Student: How does an antibody grip a site where lysines, acidic side chains and polar amides surround a little hydrophobic surface? The target is the signal recognition particle 19 kDa protein from Methanosphaera stadtmanae.

Its sequence is: MKTIIWPTYINSEHSRGEGRKLSLEESVEEPKIREISQSLKKLKIQYVVEHNKSYPGSWWEKSGRVVVEQEDMTKLELLRAIAKNIKNSRNN

The starting antibody Fv is: VH: QVQLVQSGAEVKKPGASVKVSCKGSGYTFTSYYMHWVRQAPGQRLEWIGEIQTAKGETKYNQKFKGRVTLTVDISASTAYMELSSLRSEDTAVYYCARQRPLGALLIWGQGTLVTVSS VL: DVVMTQSPLSLPVTPGEPASISCRSSQSLVSSFGFDGLNWYLQKPGQSPQLLIYGASNRASGVPDRFSGSGSGTDFTLKISRVEAEDVGVYYCMQSASDDYTFGQGTKVEIK

The predicted pose of the binder on its target:
Amino acid sequence: MKTIIWPTYINSEHSRGEGRKLSLEESVEEPKIREISQSLKKLKIQYVVEHNKSYPGSWWEKSGRVVVEQEDMTKLELLRAIAKNIKNSRNN
Amino acid sequence: QVQLVQSGAEVKKPGASVKVSCKGSGYTFTSYYMHWVRQAPGQRLEWIGEIQTAKGETKYNQKFKGRVTLTVDISASTAYMELSSLRSEDTAVYYCARQRPLGALLIWGQGTLVTVSS
Amino acid sequence: DVVMTQSPLSLPVTPGEPASISCRSSQSLVSSFGFDGLNWYLQKPGQSPQLLIYGASNRASGVPDRFSGSGSGTDFTLKISRVEAEDVGVYYCMQSASDDYTFGQGTKVEIK
Repeated sequence: MKTIIWPTYINSEHSRGEGRKLSLEESVEEPKIREISQSLKKLKIQYVVEHNKSYPGSWWEKSGRVVVEQEDMTKLELLRAIAKNIKNSRNN
Repeated sequence: QVQLVQSGAEVKKPGASVKVSCKGSGYTFTSYYMHWVRQAPGQRLEWIGEIQTAKGETKYNQKFKGRVTLTVDISASTAYMELSSLRSEDTAVYYCARQRPLGALLIWGQGTLVTVSS
Repeated sequence: DVVMTQSPLSLPVTPGEPASISCRSSQSLVSSFGFDGLNWYLQKPGQSPQLLIYGASNRASGVPDRFSGSGSGTDFTLKISRVEAEDVGVYYCMQSASDDYTFGQGTKVEIK
């Protein structure tokens, strides 16, 4: 199943209305596309980065997005794993 | 119906090479890493290596360095493991396995017995 | 090199009774994703291994709830709450926390 991952999904600086899917506690301040893709590489999940894409609710920002195809994790599980790895990577 | 089907049993002499195939079906072959694991008679499972099926990037168990090569044929949805300079200690059942995230090996092939004898 | 040590290596059991298998690693298996890279497999006689538990405590799809995993860091346990005849075989722990995956010695579970 194809899953699109937007940085806003895990961004603690964004409201749920702006696209955040995780709680503030679980989210990361201003996640970068490279941090998301590095997390997916570490999870050994094949991904495609699309750099020139904007989230519909934030058309003025080209945040990019990541497209994955996998069936072993739910979307929510995947987002939580990515956010956790970004936090841990920033603290080491 | 996700399946991994391996090639049949092989008998080889010391010094020869063997190439075992593993055909994946029921899923997008290039979306998942493939792993190889072997089990000598009466011994524990032993990880051989992994291949990233989309780009062909590999990692190998240091024990096998220089003797093992993992490859894929994307058009045939098939992974291959080639082991060279065979020794009697290489007699084992060889498995391919598709991982889930973080390396847990969820889907396994049926195994291929490779016998190395003079 | 992460060394995985299981105990016991042989576990005769009576059907209906609990069983417990220990797995210890020489290094911490904590991942940056918040769960441990520790997995449990059952290899029934004449079969390929099958995944039971991943991430120390998560049951794989289709695995009966009598199987549970626990532990963290370096010490892990697989429990079977009530052993059934179909549970015989060799149980392996495997670490997937490093680039070089390693298995424990195996625990042979058999009906006595």

Tutor: It has to cover nonpolar surface while finding partners for the polar groups it takes out of water. Every structure and binding outcome here is computed, not measured. Numbering is sequential along each chain; antibody residues are marked heavy or light, and unmarked ones belong to the target. Each mutant is built on and compared with the reference, the best design so far.

Student: Would ordering heavy T28->K/Y33->F/T53->P give me a better binder than I have now?

Tutor: No, a slightly worse one is predicted, so the reference stays. Heavy K28 replaces a hydrogen bond to E69 with a salt bridge, heavy F33 still lies against K44, and heavy P53 makes no steady contact. Heavy E50 loses its packing with K44, which may offset the new charge pair.

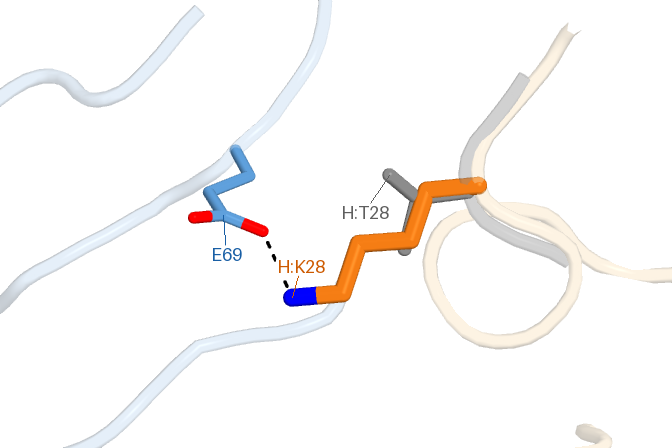
Heavy T28->K beside target E69, with the old side chain gray, the new one orange and target residues blue. The close-ups each come from a single predicted structure, whose polar contacts are dashed; some don't hold up in repeat predictions, and the text doesn't count them.

Student: Does heavy S31->L/Q52->N disrupt association with the target?

Tutor: No, predicted association is slightly promoted, and this becomes the reference. Heavy S31 only grazes Q46 and E69, whereas leucine rests against E69, plausibly along its nonpolar stem. The shorter amide of heavy N52 keeps the hydrogen bond to Q46, while heavy T28 loses hold of E69.

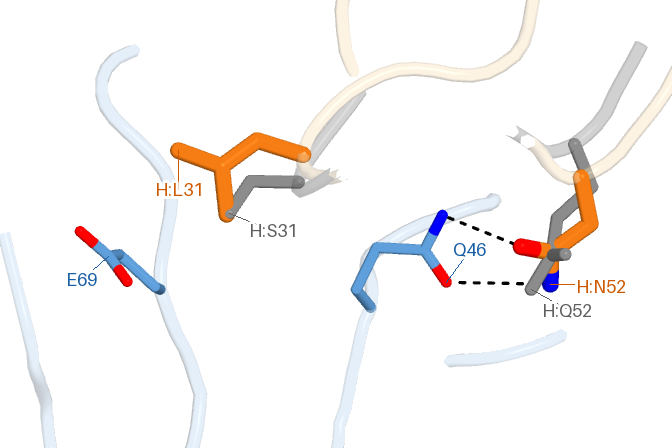
Heavy S31->L/Q52->N with target Q46 and E69.

Student: Does heavy Y33->L/N52->H/P101->Y represent an improvement in binding?

Tutor: No, a large predicted regression. Heavy L33 contacts Q46 instead of K44, heavy H52 loses the hydrogen bond to Q46, and heavy Y101 leaves I45 while reaching L43 and M73. The salt bridge from heavy E50 to K44 also disappears. Stripping K44 of partners may outweigh the new contacts.

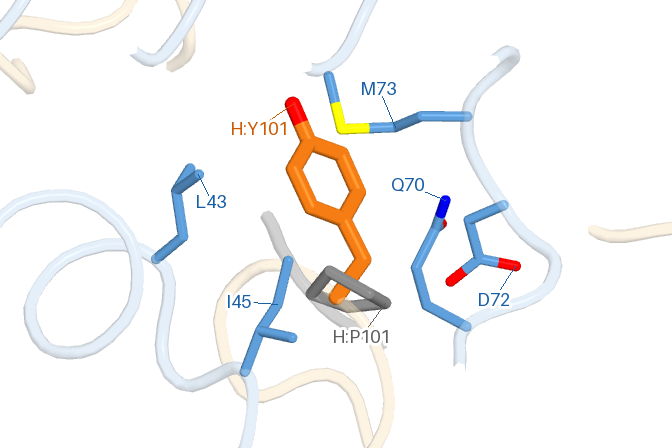
Heavy P101->Y with target L43, I45, Q70, D72 and M73.

Student: Would heavy T28->K/light G37->L give me a better binder?

Tutor: Yes, a better binder is predicted, and both substitutions carry forward. Heavy T28 has no steady contact in the reference, so lysine's salt bridge to E69 is now an addition rather than an exchange. Light L37 has no lasting contact but might help indirectly by shaping its loop. Heavy L102 also shifts from M73 to L43.

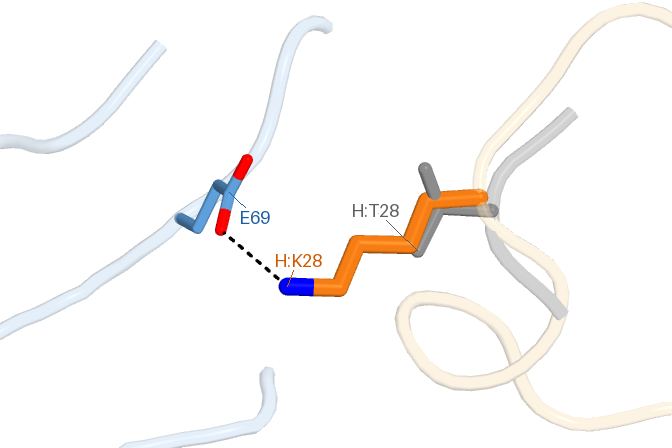
Heavy T28->K with target E69.

Student: Does heavy Y33->F/T53->P disrupt association?

Tutor: No, modelled association is essentially unaffected, and the reference stays. Phenylalanine covers K44 as tyrosine does, suggesting that the hydroxyl is dispensable. Heavy position 53 only brushes Q46 with either side chain.

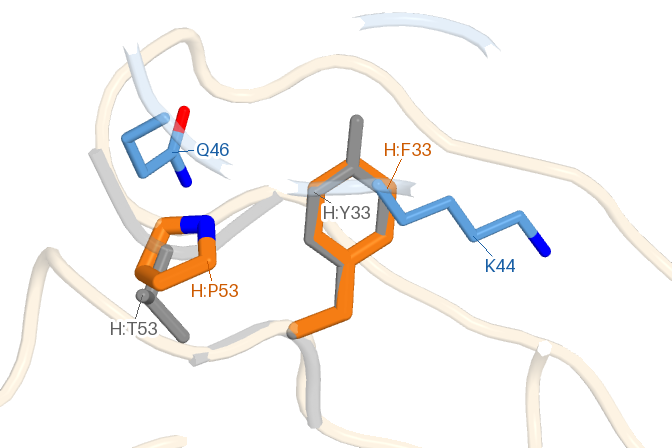
Heavy Y33->F/T53->P with target K44 and Q46.

Student: Is heavy L31->H/light F33->Y an improvement?

Tutor: No, the prediction is a large regression. Heavy H31 keeps touching E69 and adds a hydrogen bond. Light F33 sits among the helical residues K42, L43, A81 and N85; tyrosine keeps these neighbors and hydrogen-bonds to the backbone of S39 and L43. Although heavy Y32 loses its bond to E71, the contacts don't readily explain such a drop. Burying the new polar groups may cost more than their bonds repay.

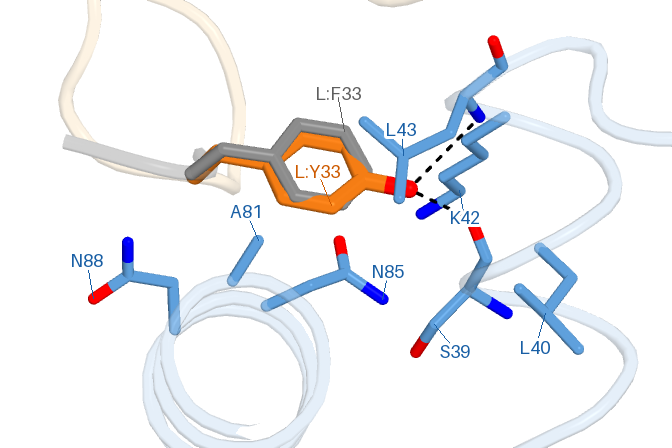
Light F33->Y among target S39, K42, L43, A81 and N85.

Student: Would ordering heavy K28->Y/light F33->E get me a better binder?

Tutor: No, a far worse one is expected. The complex cannot be placed reliably, so its new contacts are unknown. Tyrosine removes the charge that pairs with E69, and glutamate puts a charge where a ring meets L43 and A81. Either could hurt.

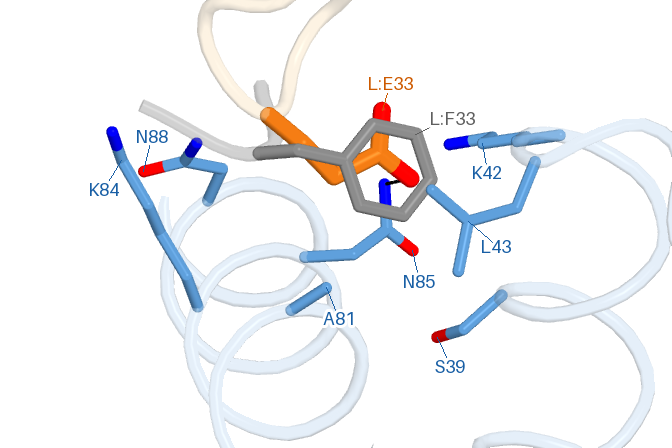
Light F33->E with target K42, L43, A81, K84 and N85.

Student: Does heavy T30->S/heavy L102->W/light F33->L disrupt association?

Tutor: Yes, severely in the prediction. Heavy S30 keeps its backbone bond to Q46, and heavy W102 extends from L43 to M73. Light L33 gains a backbone bond to K84 but loses K42. Meanwhile heavy Y33 and heavy E50 stop packing against K44, and heavy N52 loses its bond to Q46. Changing bulk around L43 may unsettle the wider fit.

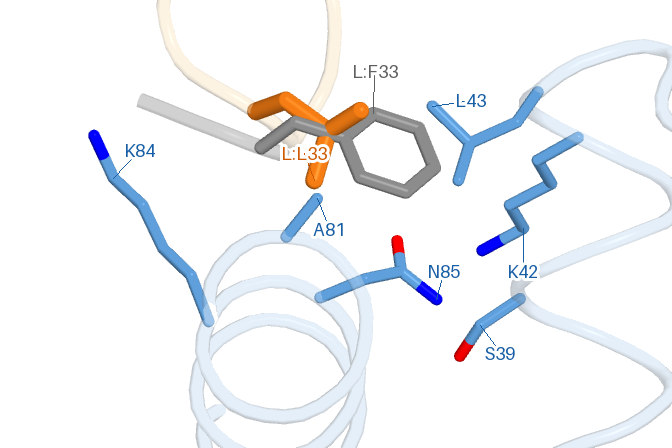
Light F33->L with target K42, L43, A81, K84 and N85.

Student: Does heavy T30->L/R100->Y improve binding?

Tutor: No, computed binding regresses. Heavy L30 keeps the backbone bond to Q46, and heavy Y100 leans on D72, which arginine only grazes. But heavy P101 loses I45 and heavy L102 loses L43, so the ring may draw CDR-H3 off its hydrophobic footing.

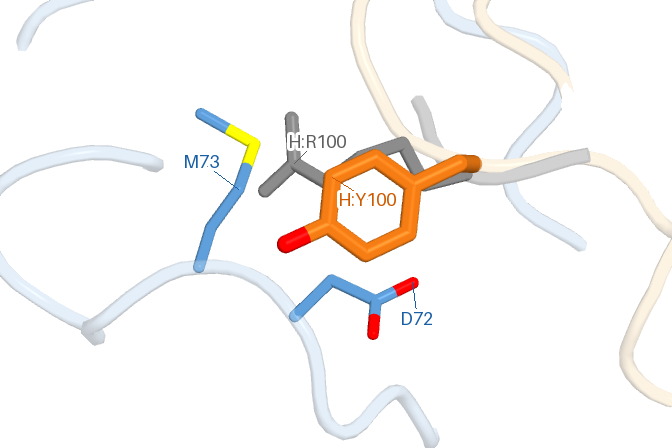
Heavy R100->Y with target D72 and M73.

Student: Would heavy Q99->F/light S32->T give me a better binder than the reference?

Tutor: Yes, a better one by prediction, and it becomes the reference. Heavy F99 stays against K44, offering a more nonpolar surface to the lysine's hydrocarbon stem. Light T32 keeps serine's hydrogen bonds to N85 and N88, adds bonds to K42 and the N85 backbone, and nestles against N88. Its methyl group may help orient the hydroxyl, though either substitution could supply the gain.

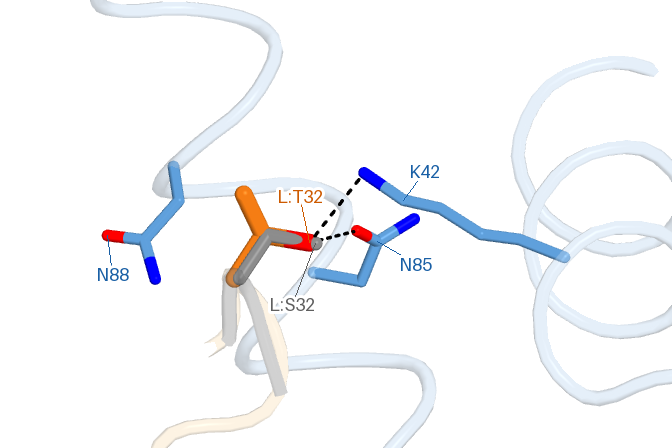
Light S32->T with target K42, N85 and N88.

Student: Does heavy Y33->H/T53->P disrupt association?

Tutor: Yes, association is predicted to suffer. Heavy H33 still touches K44, while heavy P53 loses threonine's faint contact with Q46. Heavy E50 no longer packs against K44, and heavy R100 releases D72, although heavy R98 gains a salt bridge there. These mixed changes give no clear cause.

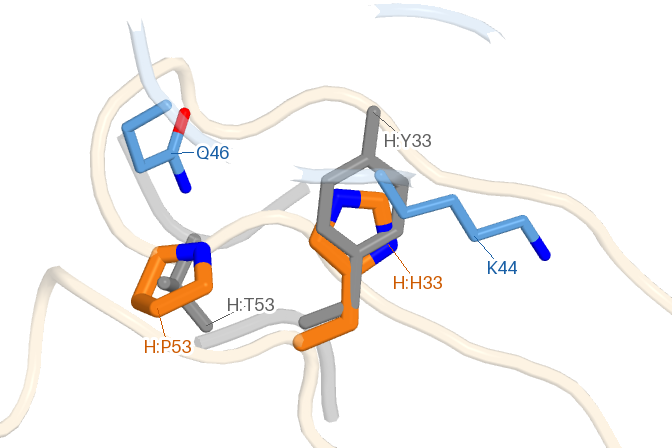
Heavy Y33->H/T53->P with target K44 and Q46.

Student: Does heavy Y33->H/light D100->P represent an improvement?

Tutor: No; predicted binding is neither better nor worse, so the reference stays. Histidine again lies against K44, light position 100 has no steady contact either way, and heavy R100 gains a salt bridge to D72. Histidine's effect therefore seems to depend on, or be masked by, the accompanying substitution.

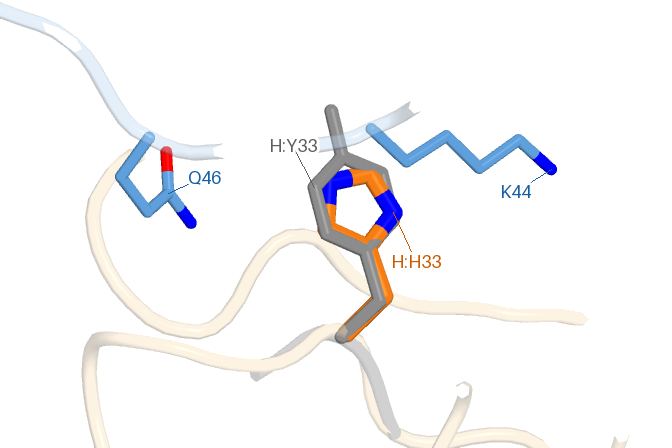
Heavy Y33->H with target K44 and Q46.

Student: Would ordering heavy Y33->F/heavy F99->L/light F35->V give me a better binder?

Tutor: Yes, a slightly better one is predicted, making this the reference. Heavy F33 and heavy L99 both stay against K44, so the latter position apparently needs no ring. Light position 35 has no steady contact before or after. Heavy L102 regains L43 and light T32 settles against N85, perhaps outweighing the hydrogen bonds lost from heavy R100 to D72 and light Y101 to K44.

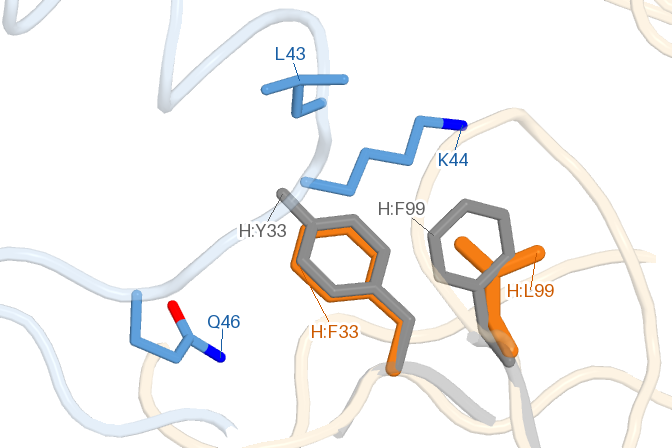
Heavy Y33->F/F99->L with target L43, K44 and Q46.

Student: Does heavy L31->E/L106->D disrupt association?

Tutor: No, computed association is about the same, and the reference stays. Heavy E31 keeps leucine's contact with E69, reaches E71 and bonds to the M1 backbone, but brings negative charge near both glutamates. Heavy D106 likewise sits near D72, which leucine only skims. Added contacts, including heavy Y32 with D72, may balance the repulsion.

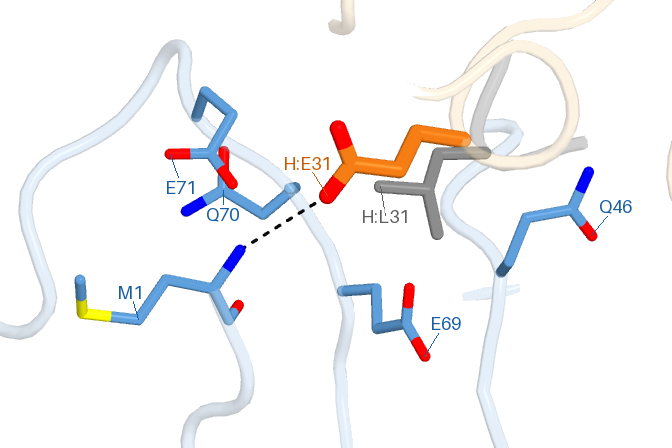
Heavy L31->E with target M1, Q46, E69, Q70 and E71.

Student: Which design comes out best overall?

Tutor: The one carrying heavy T28->K/S31->L/Y33->F/Q52->N/Q99->L and light S32->T/F35->V/G37->L. It is predicted to bind far better than the start, with a confidently modelled interface.

Its sequence is: VH: QVQLVQSGAEVKKPGASVKVSCKGSGYKFTLYFMHWVRQAPGQRLEWIGEINTAKGETKYNQKFKGRVTLTVDISASTAYMELSSLRSEDTAVYYCARLRPLGALLIWGQGTLVTVSS VL: DVVMTQSPLSLPVTPGEPASISCRSSQSLVSTFGVDLLNWYLQKPGQSPQLLIYGASNRASGVPDRFSGSGSGTDFTLKISRVEAEDVGVYYCMQSASDDYTFGQGTKVEIK

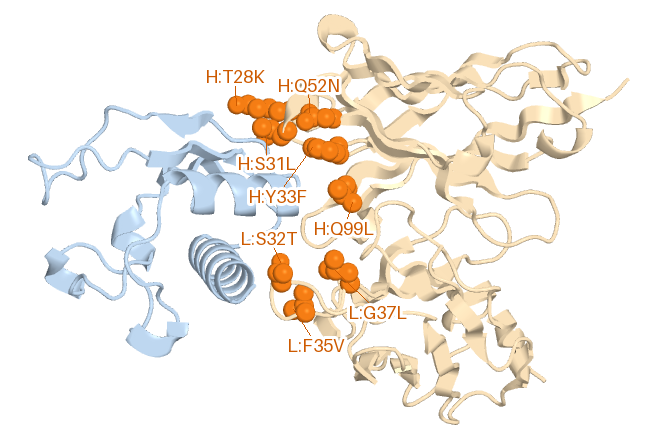
The final complex, with the target pale blue, the binder pale orange and side chains that differ from the start as orange spheres.

Student: So what does this target want from a binder?

Tutor: The predictions favor nonpolar packing bordered by matched polar partners. On the helices, that means phenylalanine at light 33 against L43 and A81, with a small hydroxyl residue such as light T32 bonding to K42, N85 and N88. Around K44, they favor a ring at heavy 33, a hydrophobic side chain at heavy 99 and heavy E50 to pair the charge. Heavy N52 supplies an amide for Q46, while heavy K28 and heavy L31 give E69 a countercharge and a nonpolar neighbor. In CDR-H3, heavy R100, heavy P101 and heavy L102 cover D72, M73, I45 and L43.

The predictions argue against replacing light F33, putting large aromatics at heavy 100 to 102, or leaving K44 without its partners, though each warning comes from combined substitutions. Extra hydrogen bonds alone do not ensure better predicted binding.